The target is a BrnT family toxin from Actinomycetes.

Target sequence: MRVTDAALKRGYTLEQIEHAVIHHIDEFHDQDDHSLAILVGPTQSGDLLEVGVVFAPDGITIETVVHVMPARPTFLRRLKKR

Starting antibody Fv, numbered sequentially along each chain: VH: QVQLQQSGAELVKPGASVKLSCKASGYTSIILIIYWVKQRPGQGLEWIGEIKLATGGTNFNEKFKSKATLTVDKSSSTAYMQLSSLTSEDSAVYYCTRLFKFNYWGQGTLVTVSA VL: DIQMTQSPASLSVSVGETVTITCRASENLDNELAWYQQKQGKSPQLLVYAASNLKDGVPSRFSGSGSGTQYSLKINSLQSEDFGSYYCQHKDIFSVTFGGGTKLEIK

Folding the sequences together gives this model.
């Protein structure tokens, strides 16, 4: 699993990103780039991240992490409703 | 390339249990959620629940929480679904699937509950 | 839970006709909606993901459209291999919902 410089710009560690990917609780498609998926999952401390990934040609193996940011407020509100 | 291989057809008596399997093959070192879907003869598709292969974490349709148990064997990349206390209403084809954009479906397992 | 209503429940049409199937949701799906085709005796197959993205290998006579709470699958110039059942599907963090299905029969 490769992680781009753009994905690291907010200072998340590889360990935080990896934990969020392994323990993701939601996934959805990027509407503009069908090879890009968004995984939402926690760091070890419980902070929710949105992790943008590119799958390998098998469509299941994560090849590259291209984006990492805190989970958007709209997602956090949906989670609290449940 | 990637395949979900399901176990063979089952003929079982009411009140019994059955354990169905779904093996992910191809590229197996992955973070994958396996979804289970029920289809009665001539009926639509109904979600039962899901399991994460990497963690064993599960989520269920409330209707099936007491009927289905989902487990995983990470070393073989195999998900299992056990159906308990079988009745004629459980007679169906059961699919395992990845519902995301590189969508894969198992071939289905027919379960027939007959006295 | 999100309710999804798919219509029509069945449709009998001739080869060469154009068909539109609709899926209506009780709340905004944010375009995270898929369409499946299921031929008799076979597993469902993905046609469209994210409302309008055609899966690789699906004929261009299929198209998905819509947003918010209303989505459509259109089949232009129907072919004999297109008969079967069609389902819409949405997934959120807590649940997966399928539409009730549309059985497409060729006259």
């Amino acid at each position: 699993m490769r992680v781009t410089d753009a994905a690291l710009k907010r200072g998340y560690t590889l360990e935080q990103i990896e934990h969020a990917v392994i323990h993701h609780i939601d996934e959805f498609h990027d509407q503009d780039d069908h090879s890009l998926a968004i995984l939402v999952g926690p760091t070890q401390s419980g902070d929710l991240l949105e992790v943008g990934v590119v799958f390998a040609p098998d469509g299941i193996t994560i090849e590259t992490v291209v984006h990492v940011m805190p989970a958007r407020p709209t997602f956090l509100r949906r989670l609290k409703k449940r | 390339q990637v395949q979900l291989q399901q176990s063979g057809a089952e003929l079982v008596k009411p009140g019994a249990s059955v354990k169905l399997s779904c093996k992910a093959s191809g590229y197996t070192s992955i973070i994958l959620i396996i979804y289970w879907v029920k289809q009665r003869p001539g009926q639509g598709l109904e979600w039962i629940g899901e399991i994460k292969l990497a963690t064993g974490g599960t989520n269920f349709n409330e209707k099936f929480k007491s009927k289905a148990t989902l487990t995983v064997d990470k070393s073989s990349s195999t998900a299992y679904m056990q159906l308990s206390s079988l009745t004629s209403e459980d007679s169906a084809v059961y699919y395992c699937t990845r519902l995301f954009k590189f969508n894969y479906w198992g071939q289905g397992t027919l379960v027939t509950v007959s006295a | 839970d999100i309710q999804m209503t798919q219509s029509p429940a069945s449709l009998s049409v001739s080869v060469g006709e154009t068909v539109t199937i609709t899926c209506r949701a009780s709340e905004n799906l944010d375009n995270e909606l898929a369409w499946y085709q299921q031929k008799q005796g076979k597993s469902p197959q993905l046609l469209v993901y994210a409302a309008s993205n055609l899966k690789d290998g699906v004929p261009s006579r299929f198209s998905g459209s819509g947003s918010g709470t209303q989505y459509s699958l259109k089949i232009n110039s129907l072919q004999s291999e297109d008969f079967g059942s069609y389902y819409c599907q949405h997934k959120d963090i807590f649940s997966v919902t399928f539409g009730g299905g549309t059985k497409l029969e060729i006259k």

All structures and binding outcomes here come from a prediction model, and none has been measured.

## Step 1: light-chain 91 and 92

From what the model says, light-chain Lys91His with Asp92Gly likely diminishes binding, so the starting design remains the incumbent. In CDR-L3, Lys91 forms a salt bridge with target Asp26, and Asp92 with target Arg82. The variant cannot be placed reliably, plausibly because mostly neutral histidine and bare glycine supply neither charge.

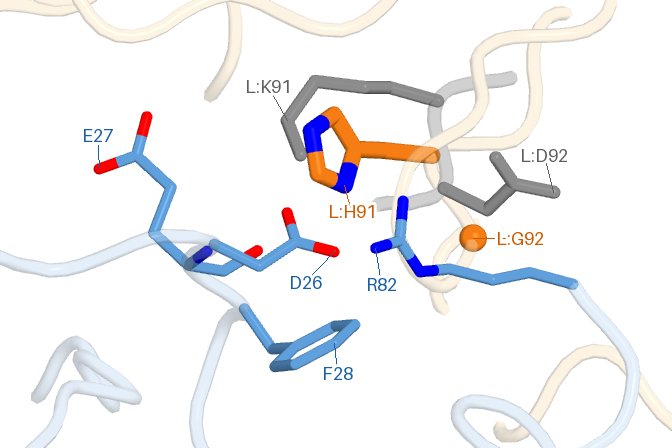
Light-chain Lys91His and Asp92Gly near target Asp26 and Arg82, with old side chains gray, new ones orange and target residues blue. Each close-up shows one of several predicted models, with close polar atoms joined by dashes; the text follows the consensus of the predictions, so the two can differ.

## Step 2: light-chain 94

Light-chain Phe94Ile versus the incumbent: predicted weaker, and dropped. The CDR-L3 phenylalanine rests against target Leu79 and Arg82, whereas isoleucine reaches only Arg82. The smaller side chain probably leaves surface uncovered, and a new salt bridge from light-chain Glu27 to target Lys81 does not appear to compensate.

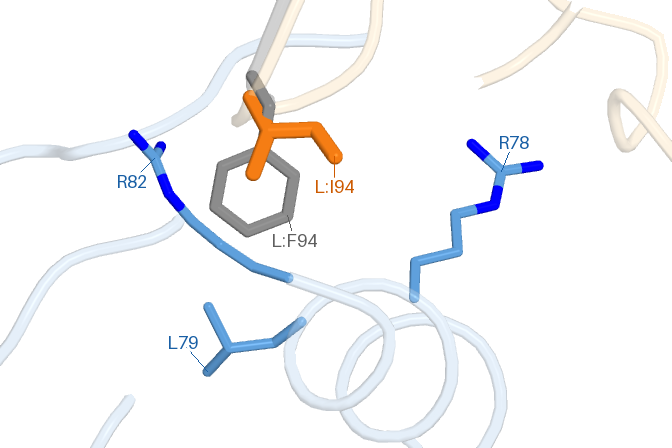
Light-chain Phe94Ile beside target Arg78, Leu79 and Arg82.

## Step 3: light-chain 93 and 94

For light-chain Ile93His with Phe94Gln, predicted binding is steady, and the incumbent stays. Ile93 lies against target Ile25, Asp26, Phe75 and Leu79; histidine trades Ile25 for Arg78 and adds a backbone hydrogen bond to Asp26. Gln94 loses target Leu79, as isoleucine did, but hydrogen-bonds to Arg82. These polar gains, with others at target Glu27 and Lys81, may offset the lost hydrophobic contact.

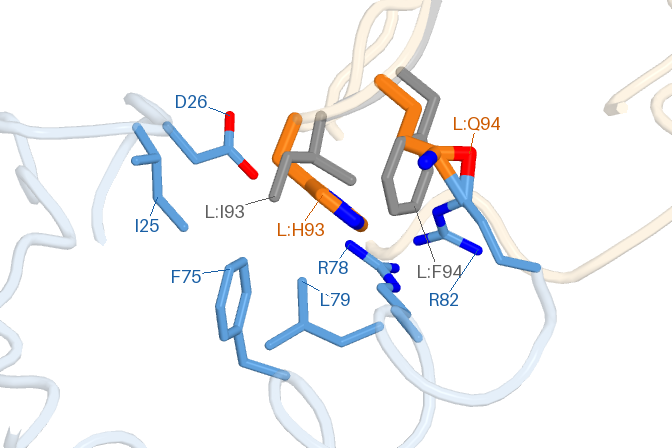
Light-chain Ile93His and Phe94Gln among target Ile25, Asp26, Phe75, Arg78, Leu79 and Arg82.

## Step 4: heavy-chain 55, light-chain 31 and 53

According to the model, heavy-chain Thr55Arg with light-chain Asn31Val and Asn53Lys likely diminishes binding sharply, and all are discarded. Thr55 in CDR-H2 grazes target Ile22 and His23, Asn53 in CDR-L2 brushes target His34, and Asn31 has no consistent partner. No dependable complex emerges. Long cationic side chains may fit these margins poorly, but such faint contacts explain little.

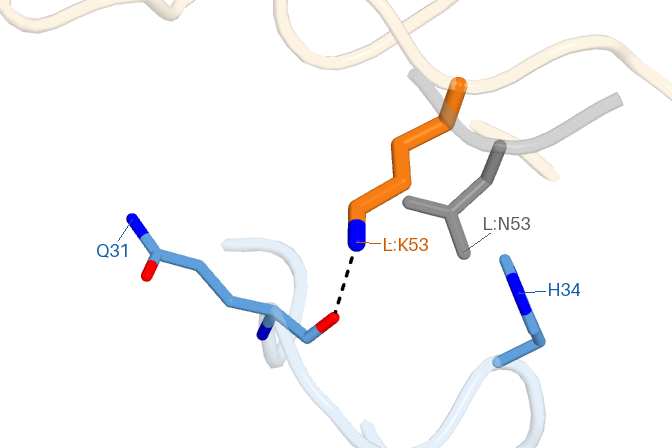
Light-chain Asn53Lys near target Gln31 and His34.

## Step 5: heavy-chain 102, light-chain 92

Heavy-chain Phe102Asn with light-chain Asp92Tyr is predicted stronger and becomes the incumbent. In CDR-H3, asparagine keeps the phenylalanine's contact with target Gly59 and adds a hydrogen bond to the Pro57 backbone, a natural partner for an amide. Tyr92 gives up the salt bridge to target Arg82 and instead lies against Arg78 and Arg82. Either change could be responsible.

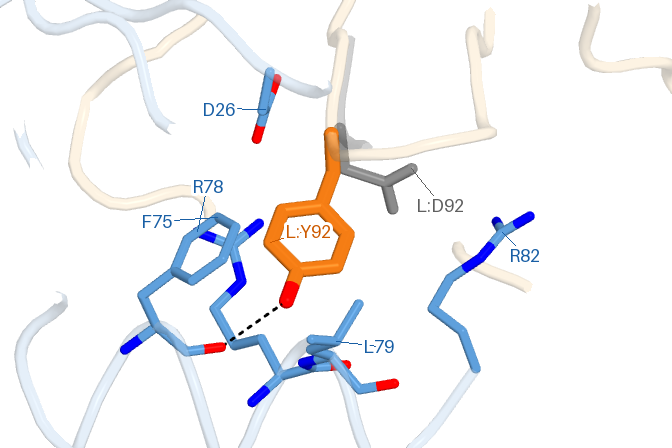
Light-chain Asp92Tyr with target Asp26, Phe75, Arg78, Leu79 and Arg82.

## Step 6: heavy-chain 29 and 100, light-chain 30

For heavy-chain Ser29Pro and Phe100Thr with light-chain Asp30Asn, predicted binding is far lower, and none is kept. Ser29 hydrogen-bonds to the target Ile60 backbone, Phe100 covers target Glu27, Phe28, His29, Ala37 and Phe55, and Asp30 pairs with target Arg78. The variant has no trustworthy placement. It sheds a hydrogen-bond donor, a broad ring and a charge together, so the cause cannot be singled out.

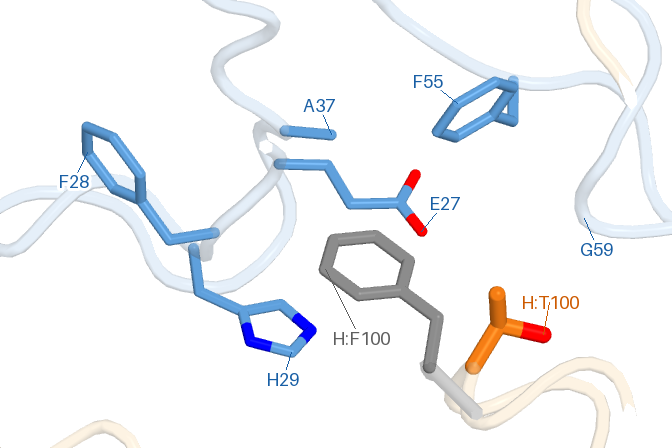
Heavy-chain Phe100Thr, laid onto the earlier design's pose, near target Glu27, Phe28, His29, Ala37 and Phe55.

## Step 7: light-chain 32, 53 and 92

The model suggests that light-chain Glu32Arg, Asn53Ser and Tyr92Asp together likely enhance binding, and all carry forward. Glu32 in CDR-L1 hydrogen-bonds to target His29. Arginine abandons that partner, stays against target Phe28 and forms a salt bridge with Asp26, despite the like charge of Arg78 nearby. Ser53 preserves a hydrogen bond to target His34, and Asp92 recovers its bridge to Arg82. Better charge pairing plausibly outweighs the losses, which include heavy-chain Lys101's hydrogen bond to target Ser35.

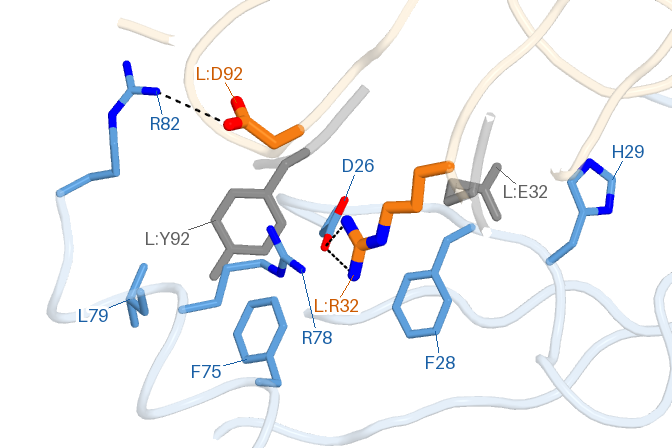
Light-chain Glu32Arg and Tyr92Asp with target Asp26, Phe28, His29, Arg78 and Arg82.

## Step 8: heavy-chain 55, light-chain 93

Heavy-chain Thr55Val with light-chain Ile93Val versus the incumbent: predicted stronger, and adopted. Val55 swaps a hydroxyl for a methyl and still only skims target Ile22 and His23. Val93 keeps target Asp26 and Phe75 but withdraws from Ile25 and Leu79. Nearby, light-chain Lys91 pairs with target Asp26, and light-chain Glu27 replaces Asp1 as a partner of target Arg82. The changed residues' own contacts do not explain the gain.

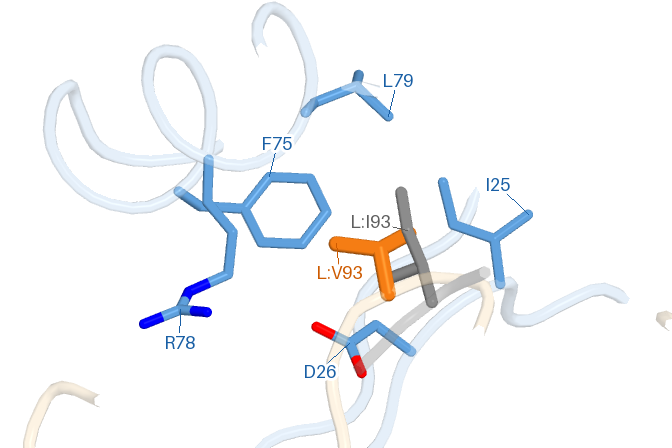
Light-chain Ile93Val beside target Ile25, Asp26, Phe75, Arg78 and Leu79.

## Step 9: heavy-chain 100, light-chain 49 and 93

For heavy-chain Phe100Lys with light-chain Tyr49Leu and Val93Lys, predicted binding is much lower, so the incumbent stands. Phe100 and framework Tyr49 both lean on target His29, while Val93 touches target Asp26 and Phe75. The model cannot settle on a complex. Losing both rings around His29 could be costly, as could bringing a lysine toward the target's basic helix around Arg78.

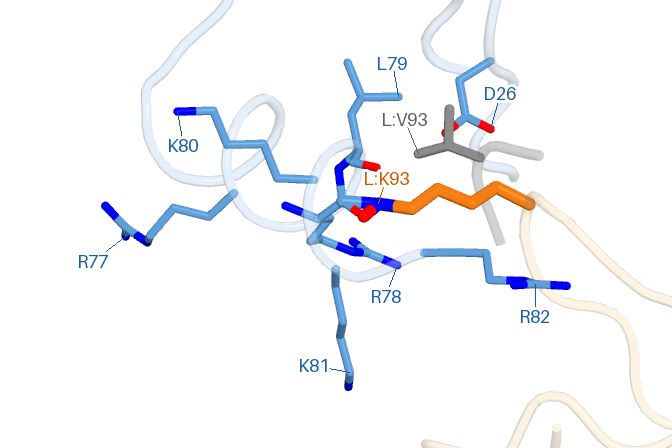
Light-chain Val93Lys near target Asp26 and the stretch from Arg77 to Arg82.

## Step 10: heavy-chain 55, light-chain 92

Going by the model, heavy-chain Val55Ile with light-chain Asp92Glu likely has no effect on binding, and neither is retained. Ile55 makes firmer contact with target His23, and Glu92 bridges target Arg78 and Arg82 just as aspartate does. Light-chain Lys91 loses its bridge to target Asp26. Both positions seem to tolerate an extra carbon when the chemistry is preserved.

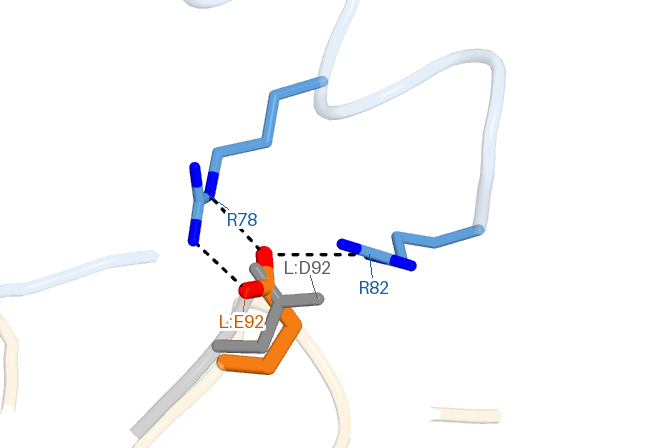
Light-chain Asp92Glu with target Arg78 and Arg82.

## Step 11: light-chain 93

Light-chain Val93Ile versus the incumbent: predicted equivalent, so valine stays. Isoleucine extends the contact from target Asp26 and Phe75 to Ile25, Arg78 and Leu79, but light-chain Lys91 again loses its bridge to Asp26, and the effects may cancel. Since this reversal costs nothing apparent, heavy-chain Thr55Val is the likelier source of the gain in step 8.

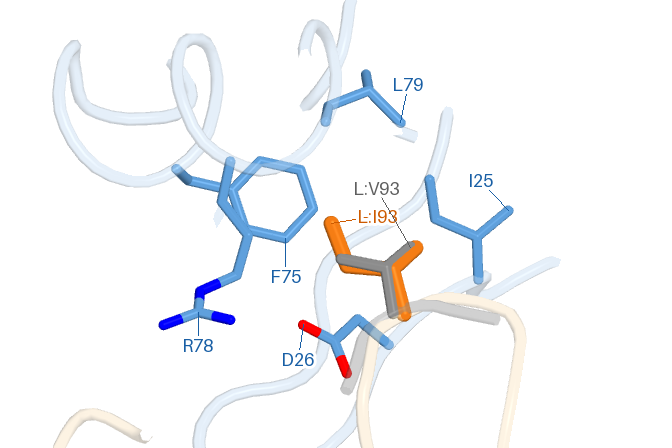
Light-chain Val93Ile among target Ile25, Asp26, Phe75, Arg78 and Leu79.

## Step 12: heavy-chain 33

For heavy-chain Ile33His, predicted binding is higher, making this the incumbent. The CDR-H1 isoleucine simply rests on target His24; histidine keeps that contact and adds a hydrogen bond. Matching a polar ring with a polar partner probably explains the gain. Heavy-chain Val55 also closes on target His23, though heavy-chain Ile30, Ile31 and Lys52 lose contacts with target Ile22, Phe55 and the His24 backbone, respectively.

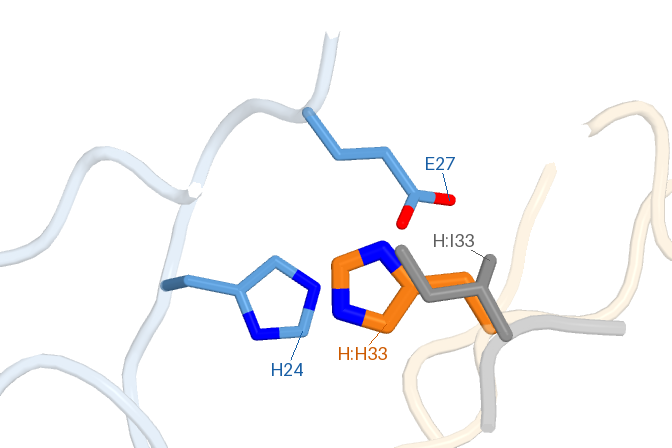
Heavy-chain Ile33His near target His24 and Glu27.

## Step 13: light-chain 30

From what the model says, light-chain Asp30Glu likely leaves binding unchanged, and aspartate is retained. Either acid in this CDR-L1 position makes a backbone hydrogen bond to target Gln31 and a salt bridge to Arg78. The longer glutamate also lies against Arg78, with no evident benefit.

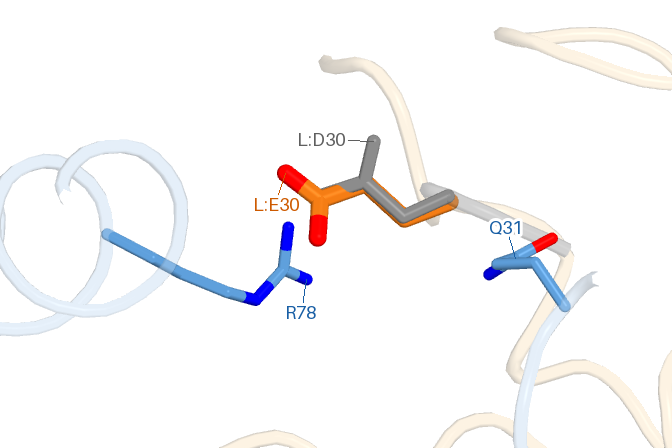
Light-chain Asp30Glu with target Gln31 and Arg78.

## Step 14: heavy-chain 104

Heavy-chain Tyr104Asp versus the incumbent: predicted far weaker, and rejected. The CDR-H3 tyrosine hydrogen-bonds to the target Asp58 backbone and lies against Asp58 and Ile60. Aspartate holds no lasting contact, presumably being too short and perhaps repelled by Asp58. The binder shifts, and heavy-chain Leu32 and Arg98 lose their hold on target Ile60, suggesting that the tyrosine anchors this loop.

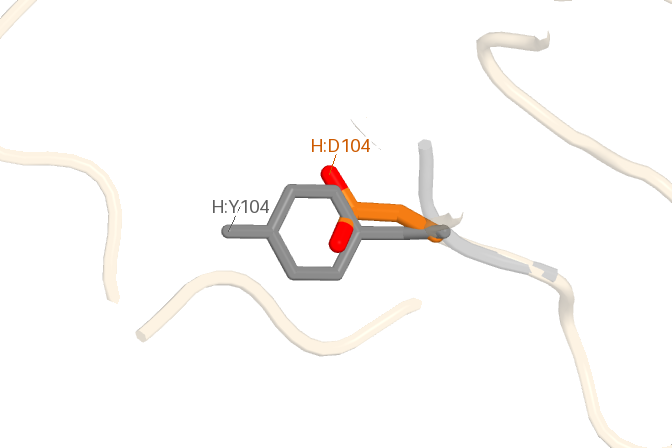
Heavy-chain Tyr104Asp, with the old binder laid onto the new pose and no target residue close enough to draw.

## Step 15: heavy-chain 31, light-chain 94

For heavy-chain Ile31Met with light-chain Phe94Trp, predicted binding holds steady, and the incumbent continues. Met31 keeps target Val21 but exchanges His24 and Ile62 for Ile22. Trp94 retains target Leu79 and Arg82 and adds hydrogen bonding to the helix backbone at Arg78 and Leu79. Lost salt bridges, from light-chain Glu27 to target Arg82 and light-chain Lys91 to target Asp26, may cancel any benefit.

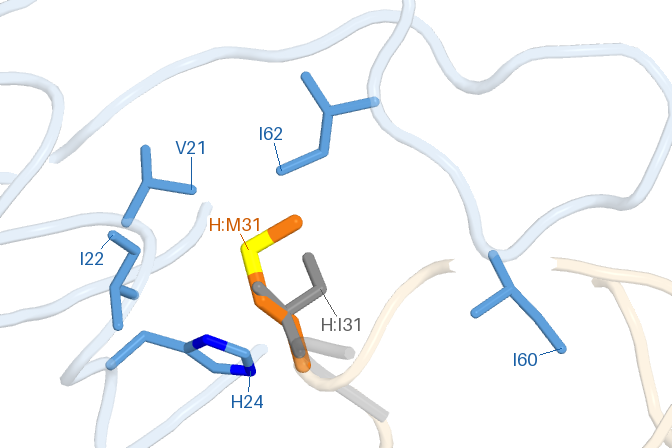
Heavy-chain Ile31Met near target Val21, Ile22, His24 and Ile62.

## Step 16: heavy-chain 102, light-chain 32 and 49

In the model's view, heavy-chain Asn102Ser with light-chain Arg32Ile and Tyr49Arg likely diminishes binding severely, and the set is dropped. Asn102 hydrogen-bonds to the target Pro57 backbone, Arg32 pairs with target Asp26, and Tyr49 lies against target His29. No reliable arrangement is found. Serine may fall short, isoleucine cannot form a salt bridge and arginine may substitute poorly for the ring, but their effects are inseparable.

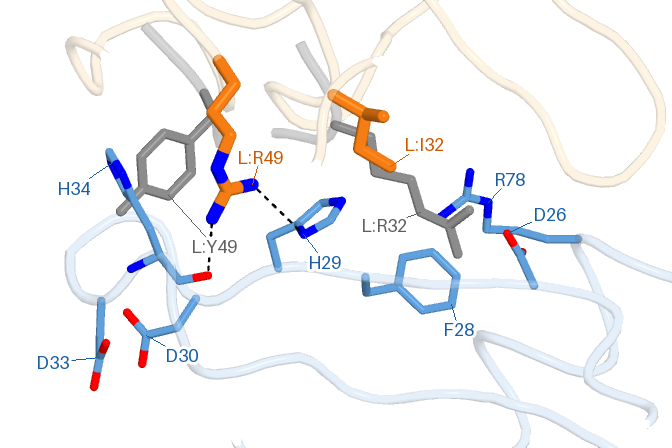
Light-chain Arg32Ile and Tyr49Arg near target Asp26, Phe28, His29 and Arg78.

## Step 17: heavy-chain 27

Heavy-chain Tyr27Trp is predicted stronger than the incumbent and replaces it. Both rings sit against target Ile60, so the larger indole may act by reseating CDR-H1. Heavy-chain Thr28 gains a hydrogen bond to target Thr61, Leu32 reaches target Phe55, and His33 bonds to the target His24 backbone. In exchange, heavy-chain Ile31 leaves target Val21 and His24, and Arg98 loses its hydrogen bond to target Gly59.

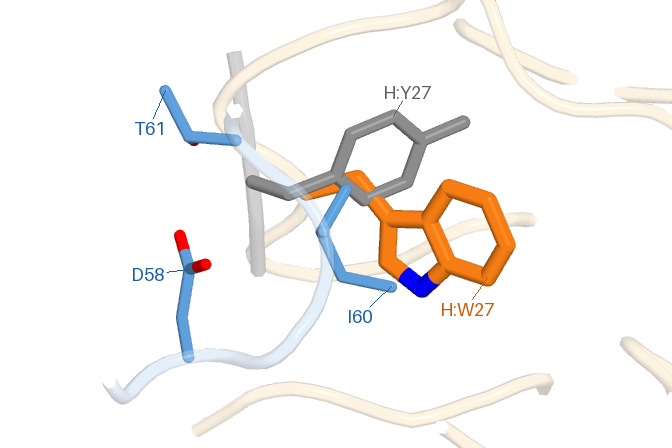
Heavy-chain Tyr27Trp beside target Asp58, Ile60 and Thr61.

## The resulting design

The best design carries heavy-chain Tyr27Trp, Ile33His, Thr55Val and Phe102Asn with light-chain Glu32Arg, Asn53Ser and Ile93Val. It is predicted to bind far better than the start, with a confidently modelled interface.

Final sequence: VH: QVQLQQSGAELVKPGASVKLSCKASGWTSIILHIYWVKQRPGQGLEWIGEIKLAVGGTNFNEKFKSKATLTVDKSSSTAYMQLSSLTSEDSAVYYCTRLFKNNYWGQGTLVTVSA VL: DIQMTQSPASLSVSVGETVTITCRASENLDNRLAWYQQKQGKSPQLLVYAASSLKDGVPSRFSGSGSGTQYSLKINSLQSEDFGSYYCQHKDVFSVTFGGGTKLEIK

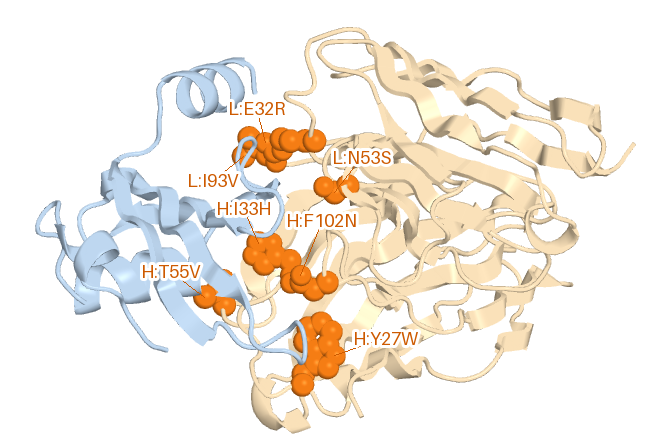
The final complex, target pale blue and binder pale orange, with side chains that differ from the start as orange spheres.

## What the target wants

Around the target's Asp58 to Ile62 loop, the predictions favor heavy-chain aromatics: tryptophan at 27 and, most clearly, tyrosine at 104. They also favor a hydrogen-bonding histidine at heavy-chain 33 against target His24, and probably a small hydrophobic residue at 55 beside His23. Asparagine at heavy-chain 102 fits, though it is never tested alone. Heavy-chain Phe100 and light-chain Tyr49 flank target His29 and look worth keeping, although they are only replaced alongside other changes.

For the light chain, the predictions favor complementary charge: basic residues at 32 and 91 facing target Asp26, and acids of either length at 30 and 92 facing Arg78 and Arg82, though tyrosine is also accommodated at 92. Position 93 accepts valine or isoleucine against target Phe75, and 94 appears to need an aromatic ring or a hydrogen-bonding partner for Arg82.

The predictions argue against aspartate at heavy-chain 104 and isoleucine at light-chain 94. Less certainly, they disfavor stripping several rings or charge pairs at once, or adding long cationic side chains near the target's histidines and basic helix.